# Reading a Minibinder Interface, Mutation by Mutation

The surface covered by this binder is mostly greasy. Leucines, alanines and methionines line its helices, a tryptophan stands among them, and glutamines and acidic residues are interspersed. Beside the helices runs a loop rich in glycine, with its own leucine, methionine and phenylalanine. The target is the nucleoid-associated protein A2Y78_01100 from an Acidobacteriota bacterium, and the binder is an 83-residue helical minibinder.

Target sequence: MNVAKLLQQAQQAQTQMQKALGELEVEGSAGGGLVRVRLNGLKDLKGVVIDAKALAGEEATLVEDLVVAAWQEASRLLEERSRELLARMGLPAGMSGLF

Starting binder sequence: SNGSAGIEFAARQELIRNTKIALAEAERLYKENRDKISEEDFEEIANIFKEAIKELENEPKPDLKKIRQKLQLATLLFLLILQ

In silico complex, binder last:
């Protein structure tokens, strides 16, 4: 067994999985689309869009709650999509949370 | 939103949980693939997971990024051995 070759292959696979996850984006929404949150597979927050005009006059706590709700939906979608992507690349489902 | 300390605590707990789940998966795969990896070699890989859990639970300020990267490499190395 060539340990150095296997380690190099594992490092290459890690880099490819991180690249694929970085390209995976999801969007969650709340309030019928008044707040939208985008995440990528590396858990980067890519953007938050708030319909400020539609929410004018609302208390800040409502807007904050909508951001949290949109983020929760985005996170759920990302977990599912990330698990599917990593499975296509050969990663068992029980190991996807490390990535 | 919790403060920075709350976010770090949650990330640490999530990594502990996911490492335990991954170790259980590795143990299951080992039992199904005993012809492809020696018990000794599997125990070396499993120890990486176990030591990471110990570090995450006991160190005051664990480096979560470094630990996650080590766990990812150990996982991928294990899966390559089983191919």
């Amino acid at each position: 067994m060539n340990v150095a070759k296997l380690l190099q292959q594992a490092q290459q696979a890690q880099t490819q999985m991180q690249k694929a996850l970085g390209e995976l984006e999801v969007e969650g929404s709340a309030g019928g689309g008044l707040v939208r949150v985008r995440l990528n597979g590396l858990k980067d927050l890519k953007g938050v869009v708030i319909d400020a005009k539609a929410l004018a006059g609302e208390e800040a706590t409502l807007v904050e709650d909508l951001v949290v709700a949109a983020w929760q939906e985005a996170s759920r979608l990302l977990e599912e999509r990330s698990r599917e992507l990593l499975a296509r690349m050969g990663l068992p489902a029980g190991m996807s949370g490390l990535f | 939103s919790n403060g920075s300390a709350g976010i770090e605590f949650a990330a640490r707990q999530e990594l502990i949980r996911n490492t335990k789940i991954a170790l259980a998966e590795a143990e299951r795969l080992y039992k199904e693939n005993r012809d492809k990896i020696s018990e000794e070699d599997f125990e070396e890989i499993a120890n990486i997971f176990k030591e990471a859990i110990k570090e995450l639970e006991n160190e005051p300020k664990p480096d979560l990024k470094k630990i996650r990267q080590k766990l990812q490499l150990a996982t991928l190395l294990f899966l390559l051995i089983l191919q």

The target contributed one helix around Leu6 to Gln18, another around Glu64 to Glu79, and the loop from Leu91 to Phe99. The binder met them mainly with its first and third helices. Every structure and every outcome below was computed, not measured. Each trial changed two residues of the best design so far, called the template, and a mutated design replaced it only if it scored better.

## Trial 1: L15A and L71A

L15A, in the binder's first helix, and L71A, in its third, were predicted to be tolerated together: computed binding hardly moved, and the template stayed as it was. Leu15 had only grazed the target's Leu98, and Ala15 lost that touch. At position 71, leucine and alanine both rested against Leu98, and binder Gln72 joined them there. Alanine, though smaller, is still nonpolar, which probably suited this leucine well enough.

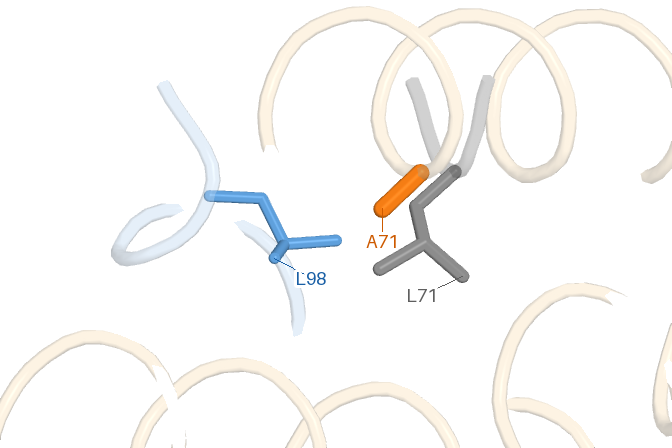
Close-up of L71A beside the target's Leu98, with the old side chain in gray, the new one in orange and the target residue in blue. The close-ups each come from a single predicted structure, whose polar contacts are dashed; only those that persist from model to model count as bonds in the text.

## Trial 2: I21K and L71W

I21K in helix 1 and L71W in helix 3 gave an inferior design by the score, so neither was kept. Lys21 still lay against the target's Gly94, as Ile21 had. Trp71, however, lost the contact that Leu71 had made with Leu98. Tryptophan's bulk may have been too much for that spot, though the pairing leaves the blame unassigned.

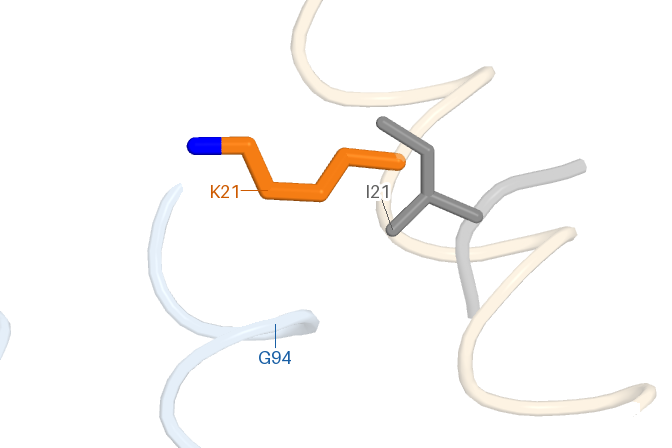
Close-up of I21K beside the target's Gly94.

## Trial 3: G6R and N18D

G6R and N18D, both in helix 1, were predicted to be advantageous together, and both entered the template. Gly6 had made no lasting contact; Arg6 formed a salt bridge with the target's Asp65 and lay against Val68. Asn18 had hydrogen-bonded to the backbone of Gly97. Asp18 kept only the packing there and sat near Glu79, a like charge. Elsewhere, binder Ala10 and Ala11 gained contact with Trp71, and binder Arg17 paired with Glu79. The new pairings of opposite charge could account for the gain, but no trial here separated the two mutations.

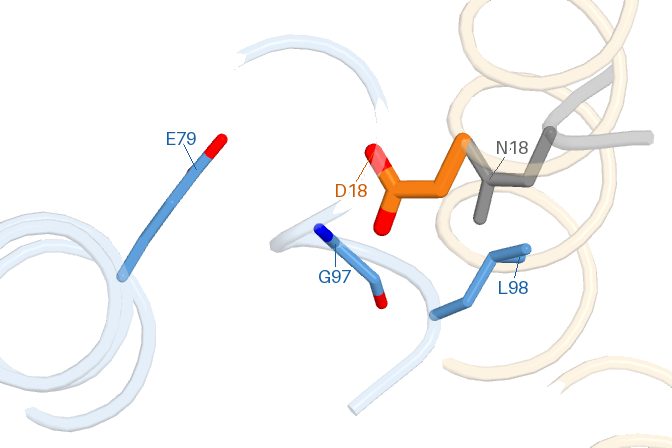
Close-up of N18D with the target's Glu79, Gly97 and Leu98.

## Trial 4: K65R and L79M

With K65R and L79M, both in helix 3, predicted binding was weaker, and the template was unchanged. Lys65 had held a salt bridge with the target's Asp44, which Arg65 did not keep despite its equal charge. Met79 touched Pro92 and Met95 just as Leu79 had. Farther away, Arg6 lost Asp65 and Val68, and Ile7 lost Trp71. The missing charge pairs are a plausible cause, but the contacts do not show why such mild swaps disturbed them.

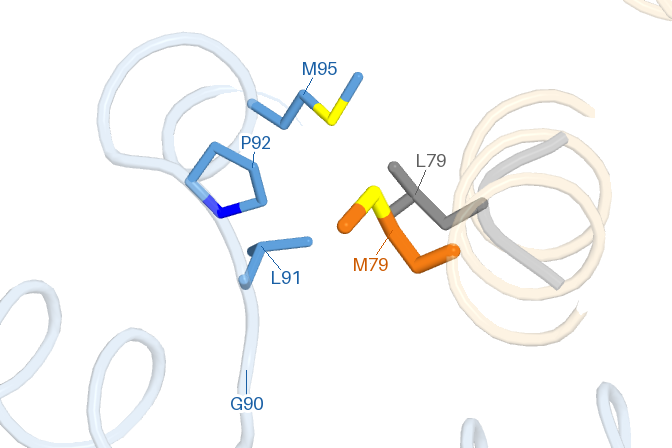
Close-up of L79M with the target's Gly90, Leu91, Pro92 and Met95.

## Trial 5: A22T and F49V

Computed binding went down sharply with A22T in helix 1 and F49V in helix 2, and both were dropped. Ala22 had nestled against the target's Met95 and Leu98; Thr22 kept Leu98, adding a hydrogen bond to its backbone, but lost Met95. Val49 no longer reached Leu98, as Phe49 had. The whole binder also shifted on the target, exchanging some contacts along helix 1 for others. Valine's smaller side chain probably left Leu98 less covered, though the shift makes any single cause uncertain.

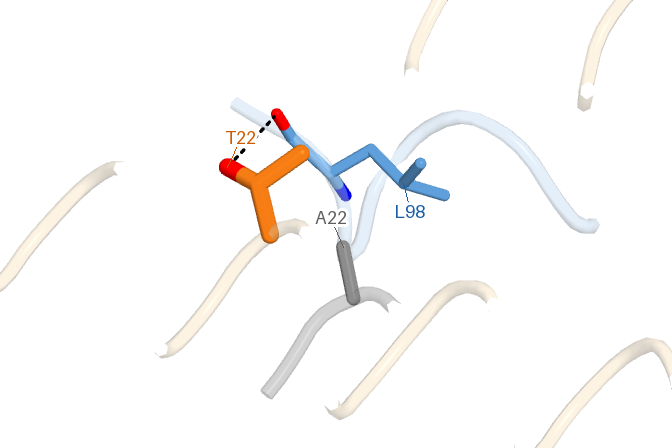
Close-up of A22T at the target's Leu98, with the old binder laid onto the new pose.

## Trial 6: L76F and L80K

L76F and L80K, both in helix 3, were predicted to be damaging as a pair, and the template stood. Phe76 touched the same target residues as Leu76: Ala10, Ala13, Gln14, Met17 and Phe99. Lys80 stayed by Gln9 but lost Ala10, which Leu80 had covered. The Arg17 salt bridge with Glu79 and a hydrogen bond from binder Gln72 to Gln14 also vanished. A charged lysine was probably a poor replacement for leucine beside an alanine.

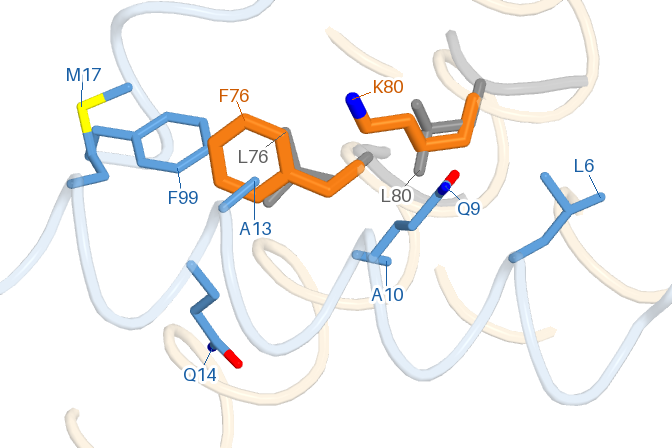
Close-up of L76F and L80K with the target's Leu6, Gln9, Ala10, Ala13, Gln14, Met17 and Phe99.

## Trial 7: E14L and R17Y

E14L and R17Y, neighbors in helix 1, scored as inferior to the template and went no further. Glu14 had only brushed the target's Trp71 and Ser75, and Leu14 did not hold even that. Arg17 had paired with Glu79, whereas Tyr17 found no lasting partner. Arg6 and Ile7 lost their target contacts too. Tyrosine has no positive charge to offer a glutamate, which is a likely part of the loss.

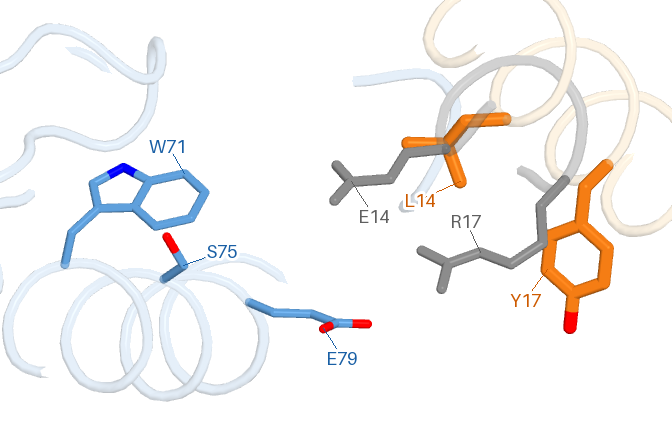
Close-up of E14L and R17Y with the target's Trp71, Ser75 and Glu79.

## Trial 8: I7V and R68F

Predicted binding was weaker with I7V in helix 1 and R68F in helix 3, so the template remained. Ile7 had lain against the target's Trp71, and the shorter Val7 did not. Arg68 had hydrogen-bonded to the backbone of Gly97 and Leu98 while covering Leu98, despite the like charge of nearby Lys43. Phe68 kept Leu98 and added Phe99, but gave up the hydrogen bonds. Greasy contact probably could not make up for them.

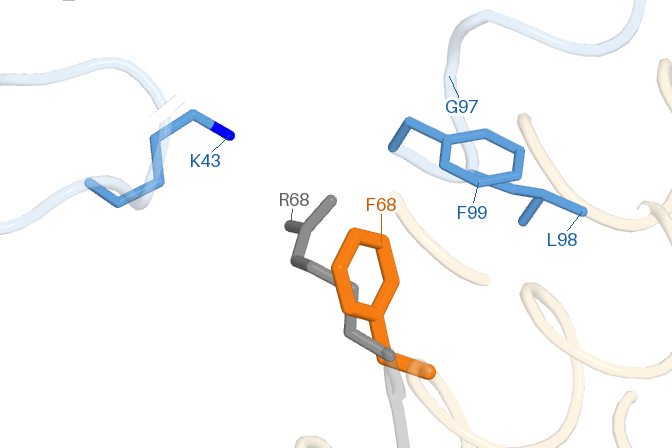
Close-up of R68F with the target's Lys43, Gly97, Leu98 and Phe99.

## Trial 9: R68S and F78W

R68S and F78W, both in helix 3, lowered computed binding, and neither was carried forward. Ser68 gave up Arg68's backbone hydrogen bonds and only skimmed the target's Leu98. Trp78 touched Met95 more lightly than Phe78 had. Binder Gln69 gained hydrogen bonds to Gln14 and Gln18, but Arg6 and Ile7 came away from their partners. Serine is probably too small to do arginine's work here.

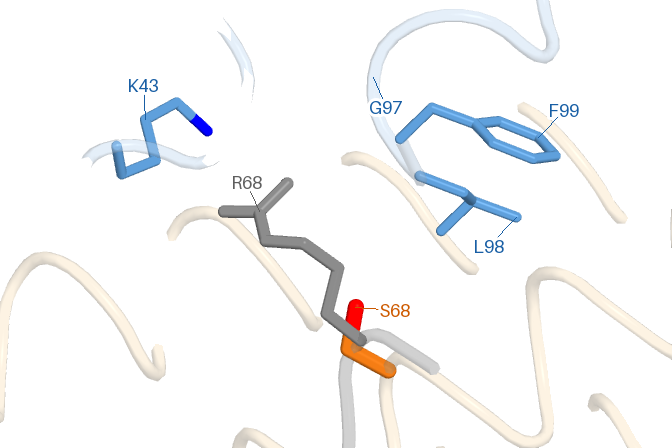
Close-up of R68S with the target's Lys43, Gly97, Leu98 and Phe99.

## Trial 10: I7V and L77N

I7V in helix 1, now beside L77N in helix 3, was again part of a pair predicted to be damaging, and the template did not change. Val7 once more missed the target's Trp71. Leu77 had sat against Leu6, while Asn77 only grazed Leu6 and Ala10. Contacts of Arg6 and Ala10 were lost as well. Polar asparagine was probably a poor match for these nonpolar neighbors.

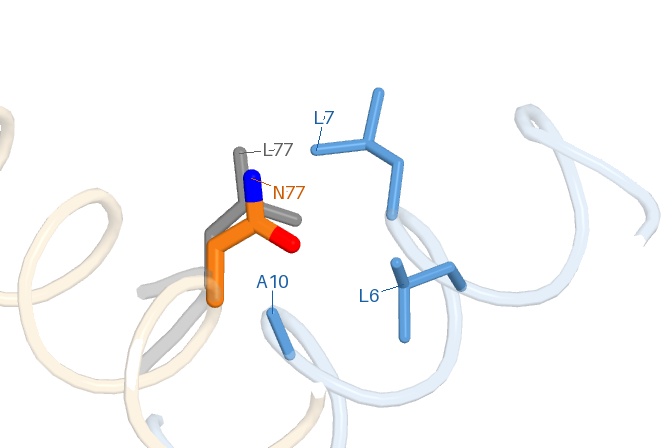
Close-up of L77N with the target's Leu6, Leu7 and Ala10.

## Trial 11: L76E and L79I

The helix 3 pair L76E and L79I was inferior by the score and was set aside. Glu76 touched every target residue that Leu76 had: Ala10, Ala13, Gln14, Met17 and Phe99. Ile79 kept Pro92 but lost Met95, while binder Leu29 gained contact with Pro92. The count of neighbors at position 76 hides a change in their quality, since a negative charge is likely costly among mostly nonpolar side chains.

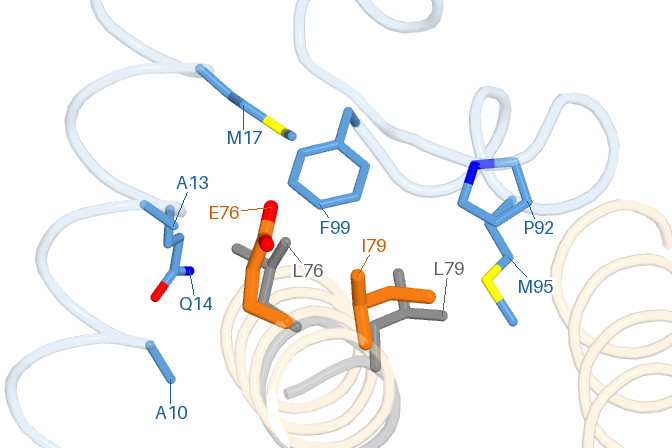
Close-up of L76E and L79I with the target's Ala10, Ala13, Gln14, Met17, Pro92, Met95 and Phe99.

## Trial 12: G3A and L73E

G3A in helix 1 and L73E in helix 3 raised computed binding, and both joined the template. Gly3 had merely skimmed the target's Glu64 and Val68; Ala3 settled against Glu64 and Val67. Leu73 had covered Leu7, Ala10 and Gln11. Glu73 gave up Ala10 but kept the other two and added a hydrogen bond to Gln11. Binder Thr75 also reached Phe99. Glutamate's ability to hydrogen-bond with glutamine may have helped, but this trial cannot divide the credit.

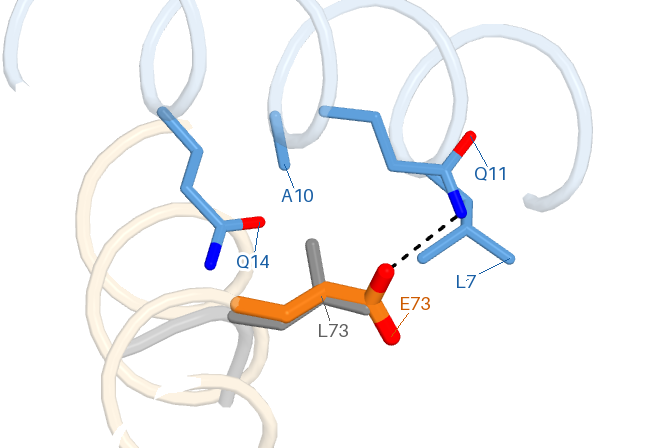
Close-up of L73E with the target's Leu7, Ala10, Gln11 and Gln14.

## Trial 13: L77Y and L79W

L77Y and L79W, two larger side chains in helix 3, weakened predicted binding and were not kept. Tyr77 held the target's Leu6 and added Leu7 and Ala10. Trp79 held Pro92 and gained Gly90 and Leu91, but lost Met95. Meanwhile binder Phe49 and Arg68 lost their packing against Leu98. The added bulk may have disturbed the fit elsewhere; the local contacts alone do not explain the result.

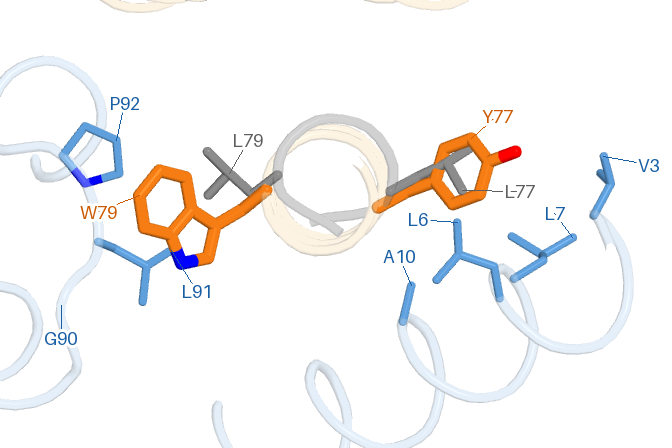
Close-up of L77Y and L79W with the target's Val3, Leu6, Leu7, Ala10, Gly90, Leu91 and Pro92.

## Trial 14: E14W and T75S

E14W in helix 1 and T75S in helix 3 left computed binding about level, so the template was retained. Trp14 hydrogen-bonded to the target's Gln72 and lay against Ser75, Arg76 and Glu79, far more than Glu14 had touched. Ser75 lost Thr75's firm contact with Met95 and Phe99, keeping only a light touch on Met95 and Leu98. The tryptophan's gains and the smaller serine's losses may have offset each other.

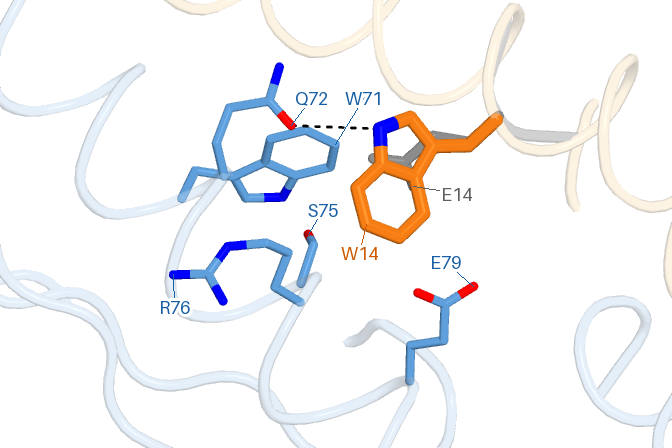
Close-up of E14W with the target's Trp71, Gln72, Ser75, Arg76 and Glu79.

## Trial 15: E14Q and R68L

E14Q in helix 1 and R68L in helix 3 were predicted to be badly damaging together, and the template was untouched. Gln14 made the same sort of light contacts as Glu14. Leu68 still covered the target's Leu98 but lost Arg68's backbone hydrogen bonds to Gly97 and Leu98. Arg17, Ile21 and Ala22 also lost target contacts. As leucine cannot make side-chain hydrogen bonds, R68L is the likelier culprit, though not an isolated one.

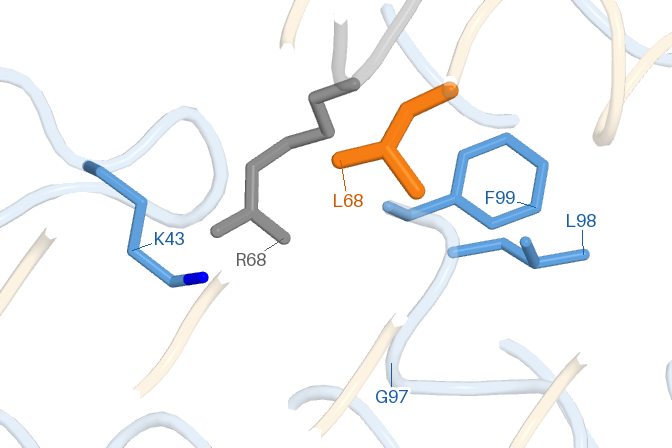
Close-up of R68L with the target's Lys43, Gly97, Leu98 and Phe99.

## Trial 16: L71G and L76V

With L71G and L76V, both in helix 3, the design became inferior by the score, and the template held. Gly71 scarcely met the target's Leu98, which Leu71 had covered. Val76 kept Ala10 and Phe99 but lost Ala13, Gln14 and Met17. Both replacements are smaller, so lost nonpolar coverage is a reasonable explanation, with the share of each unknown.

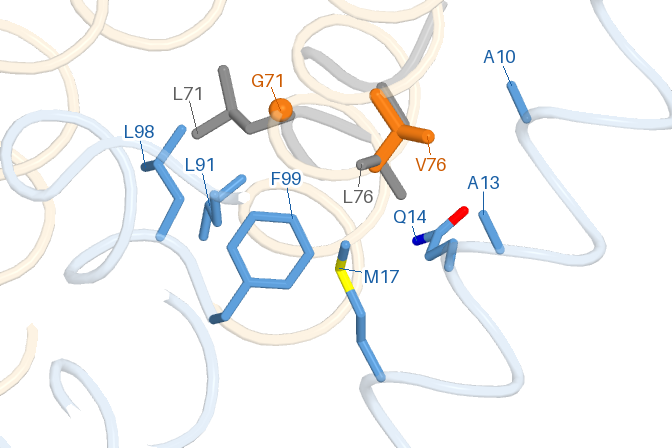
Close-up of L71G and L76V with the target's Ala10, Ala13, Gln14, Met17, Leu91, Leu98 and Phe99.

## Trial 17: R6G and E73L

R6G and E73L, which restored the starting residues at those positions, were predicted to be tolerated; computed binding was nearly unchanged, and the template kept Arg6 and Glu73. Gly6 lost the salt bridge with the target's Asp65. Leu73 regained Ala10 but lost the hydrogen bond to Gln11. Binder Glu14 now paired with Lys43, an attraction of opposite charges that may have helped to compensate.

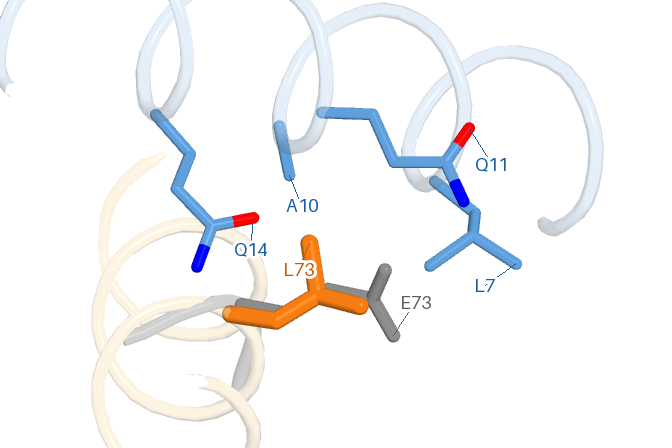
Close-up of E73L with the target's Leu7, Ala10, Gln11 and Gln14.

## Trial 18: E25Y and I81M

E25Y in helix 1 and I81M in helix 3 made little difference to predicted binding, and the template stayed. Tyr25 kept the target's Pro92 and Met95 but not Gly94, which Glu25 had also touched. Met81 rested on Met1 just as Ile81 had. Both newcomers can make nonpolar contacts, which probably explains why the swaps were harmless.

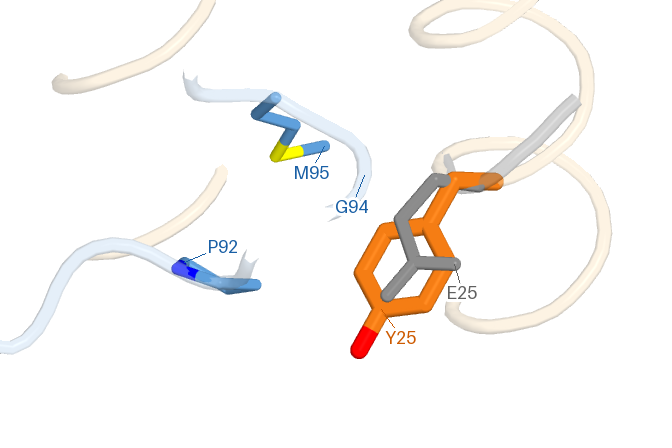
Close-up of E25Y with the target's Pro92, Gly94 and Met95.

## Trial 19: A3S and R6G

A3S and R6G, both in helix 1, sent computed binding down by a large margin, and neither was adopted. Ser3 lost Ala3's contact with the target's Glu64 and Val67, and Gly6 lost Arg6's with Asp65 and Val68. Binder Ile7, Ala10 and Ala11 all came away from Trp71. Losing a charge pair and nonpolar contact together plausibly loosened this end of the helix, but the trial did not separate the two mutations.

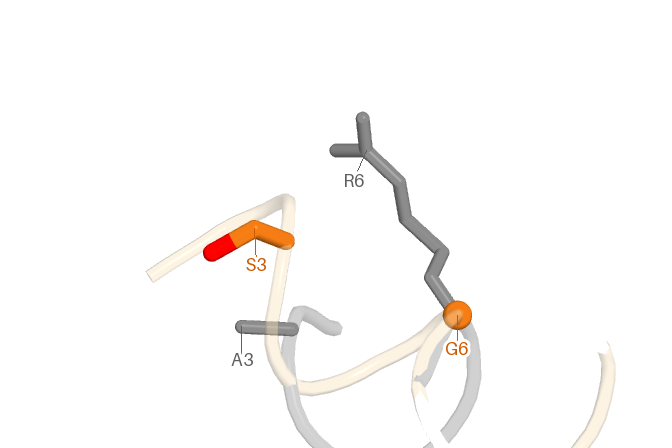
Close-up of A3S and R6G, with the old binder laid onto the new pose and no target residue close enough to be drawn.

## The final design

The best design was the template from trial 12, carrying G3A, G6R, N18D and L73E. Its computed binding was far stronger than the starting design's, and its interface was predicted with confidence.

Final binder sequence: SNASARIEFAARQELIRDTKIALAEAERLYKENRDKISEEDFEEIANIFKEAIKELENEPKPDLKKIRQKLQEATLLFLLILQ

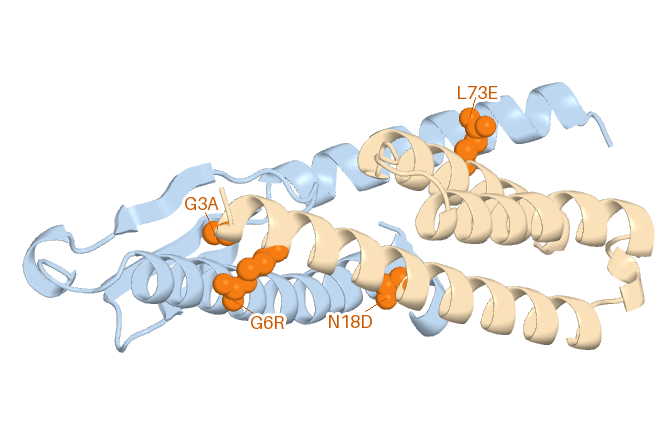
The whole final complex, with the target in pale blue, the binder in pale orange and the side chains that differ from the start as orange spheres.

## What this target wants from a binder

The predictions favor a nonpolar ridge along the binder's third helix. Leu76, facing the target's Ala10, Ala13, Gln14, Met17 and Phe99, and Leu79, facing Pro92 and Met95, each appeared in three losing pairs with three different replacements. Leucine is the safer choice at both, as it is at 77 and 80. Position 71, against Leu98, seemed to accept alanine, but glycine and tryptophan appeared only in losing pairs.

Arg68 deserves particular care. Phenylalanine, serine and leucine all lost its hydrogen bonds to the backbone of Gly97 and Leu98, and every pair containing them scored worse.

On the first helix, the predictions favor a small nonpolar residue at position 3, isoleucine at 7 near Trp71, and arginine at 17 opposite Glu79. Arg6 complements Asp65, yet its removal was tolerated alongside E73L and not alongside A3S, so its value seems to depend on its surroundings. Position 73 worked with leucine or glutamate, and changes at 25 and 81 were tolerated together.

The things to avoid are charge or polarity placed against the nonpolar patch, oversized or undersized side chains where leucine already fits, and the loss of Arg68. Because the mutations were always tested in pairs, these are leanings of the predictions, not proven rules.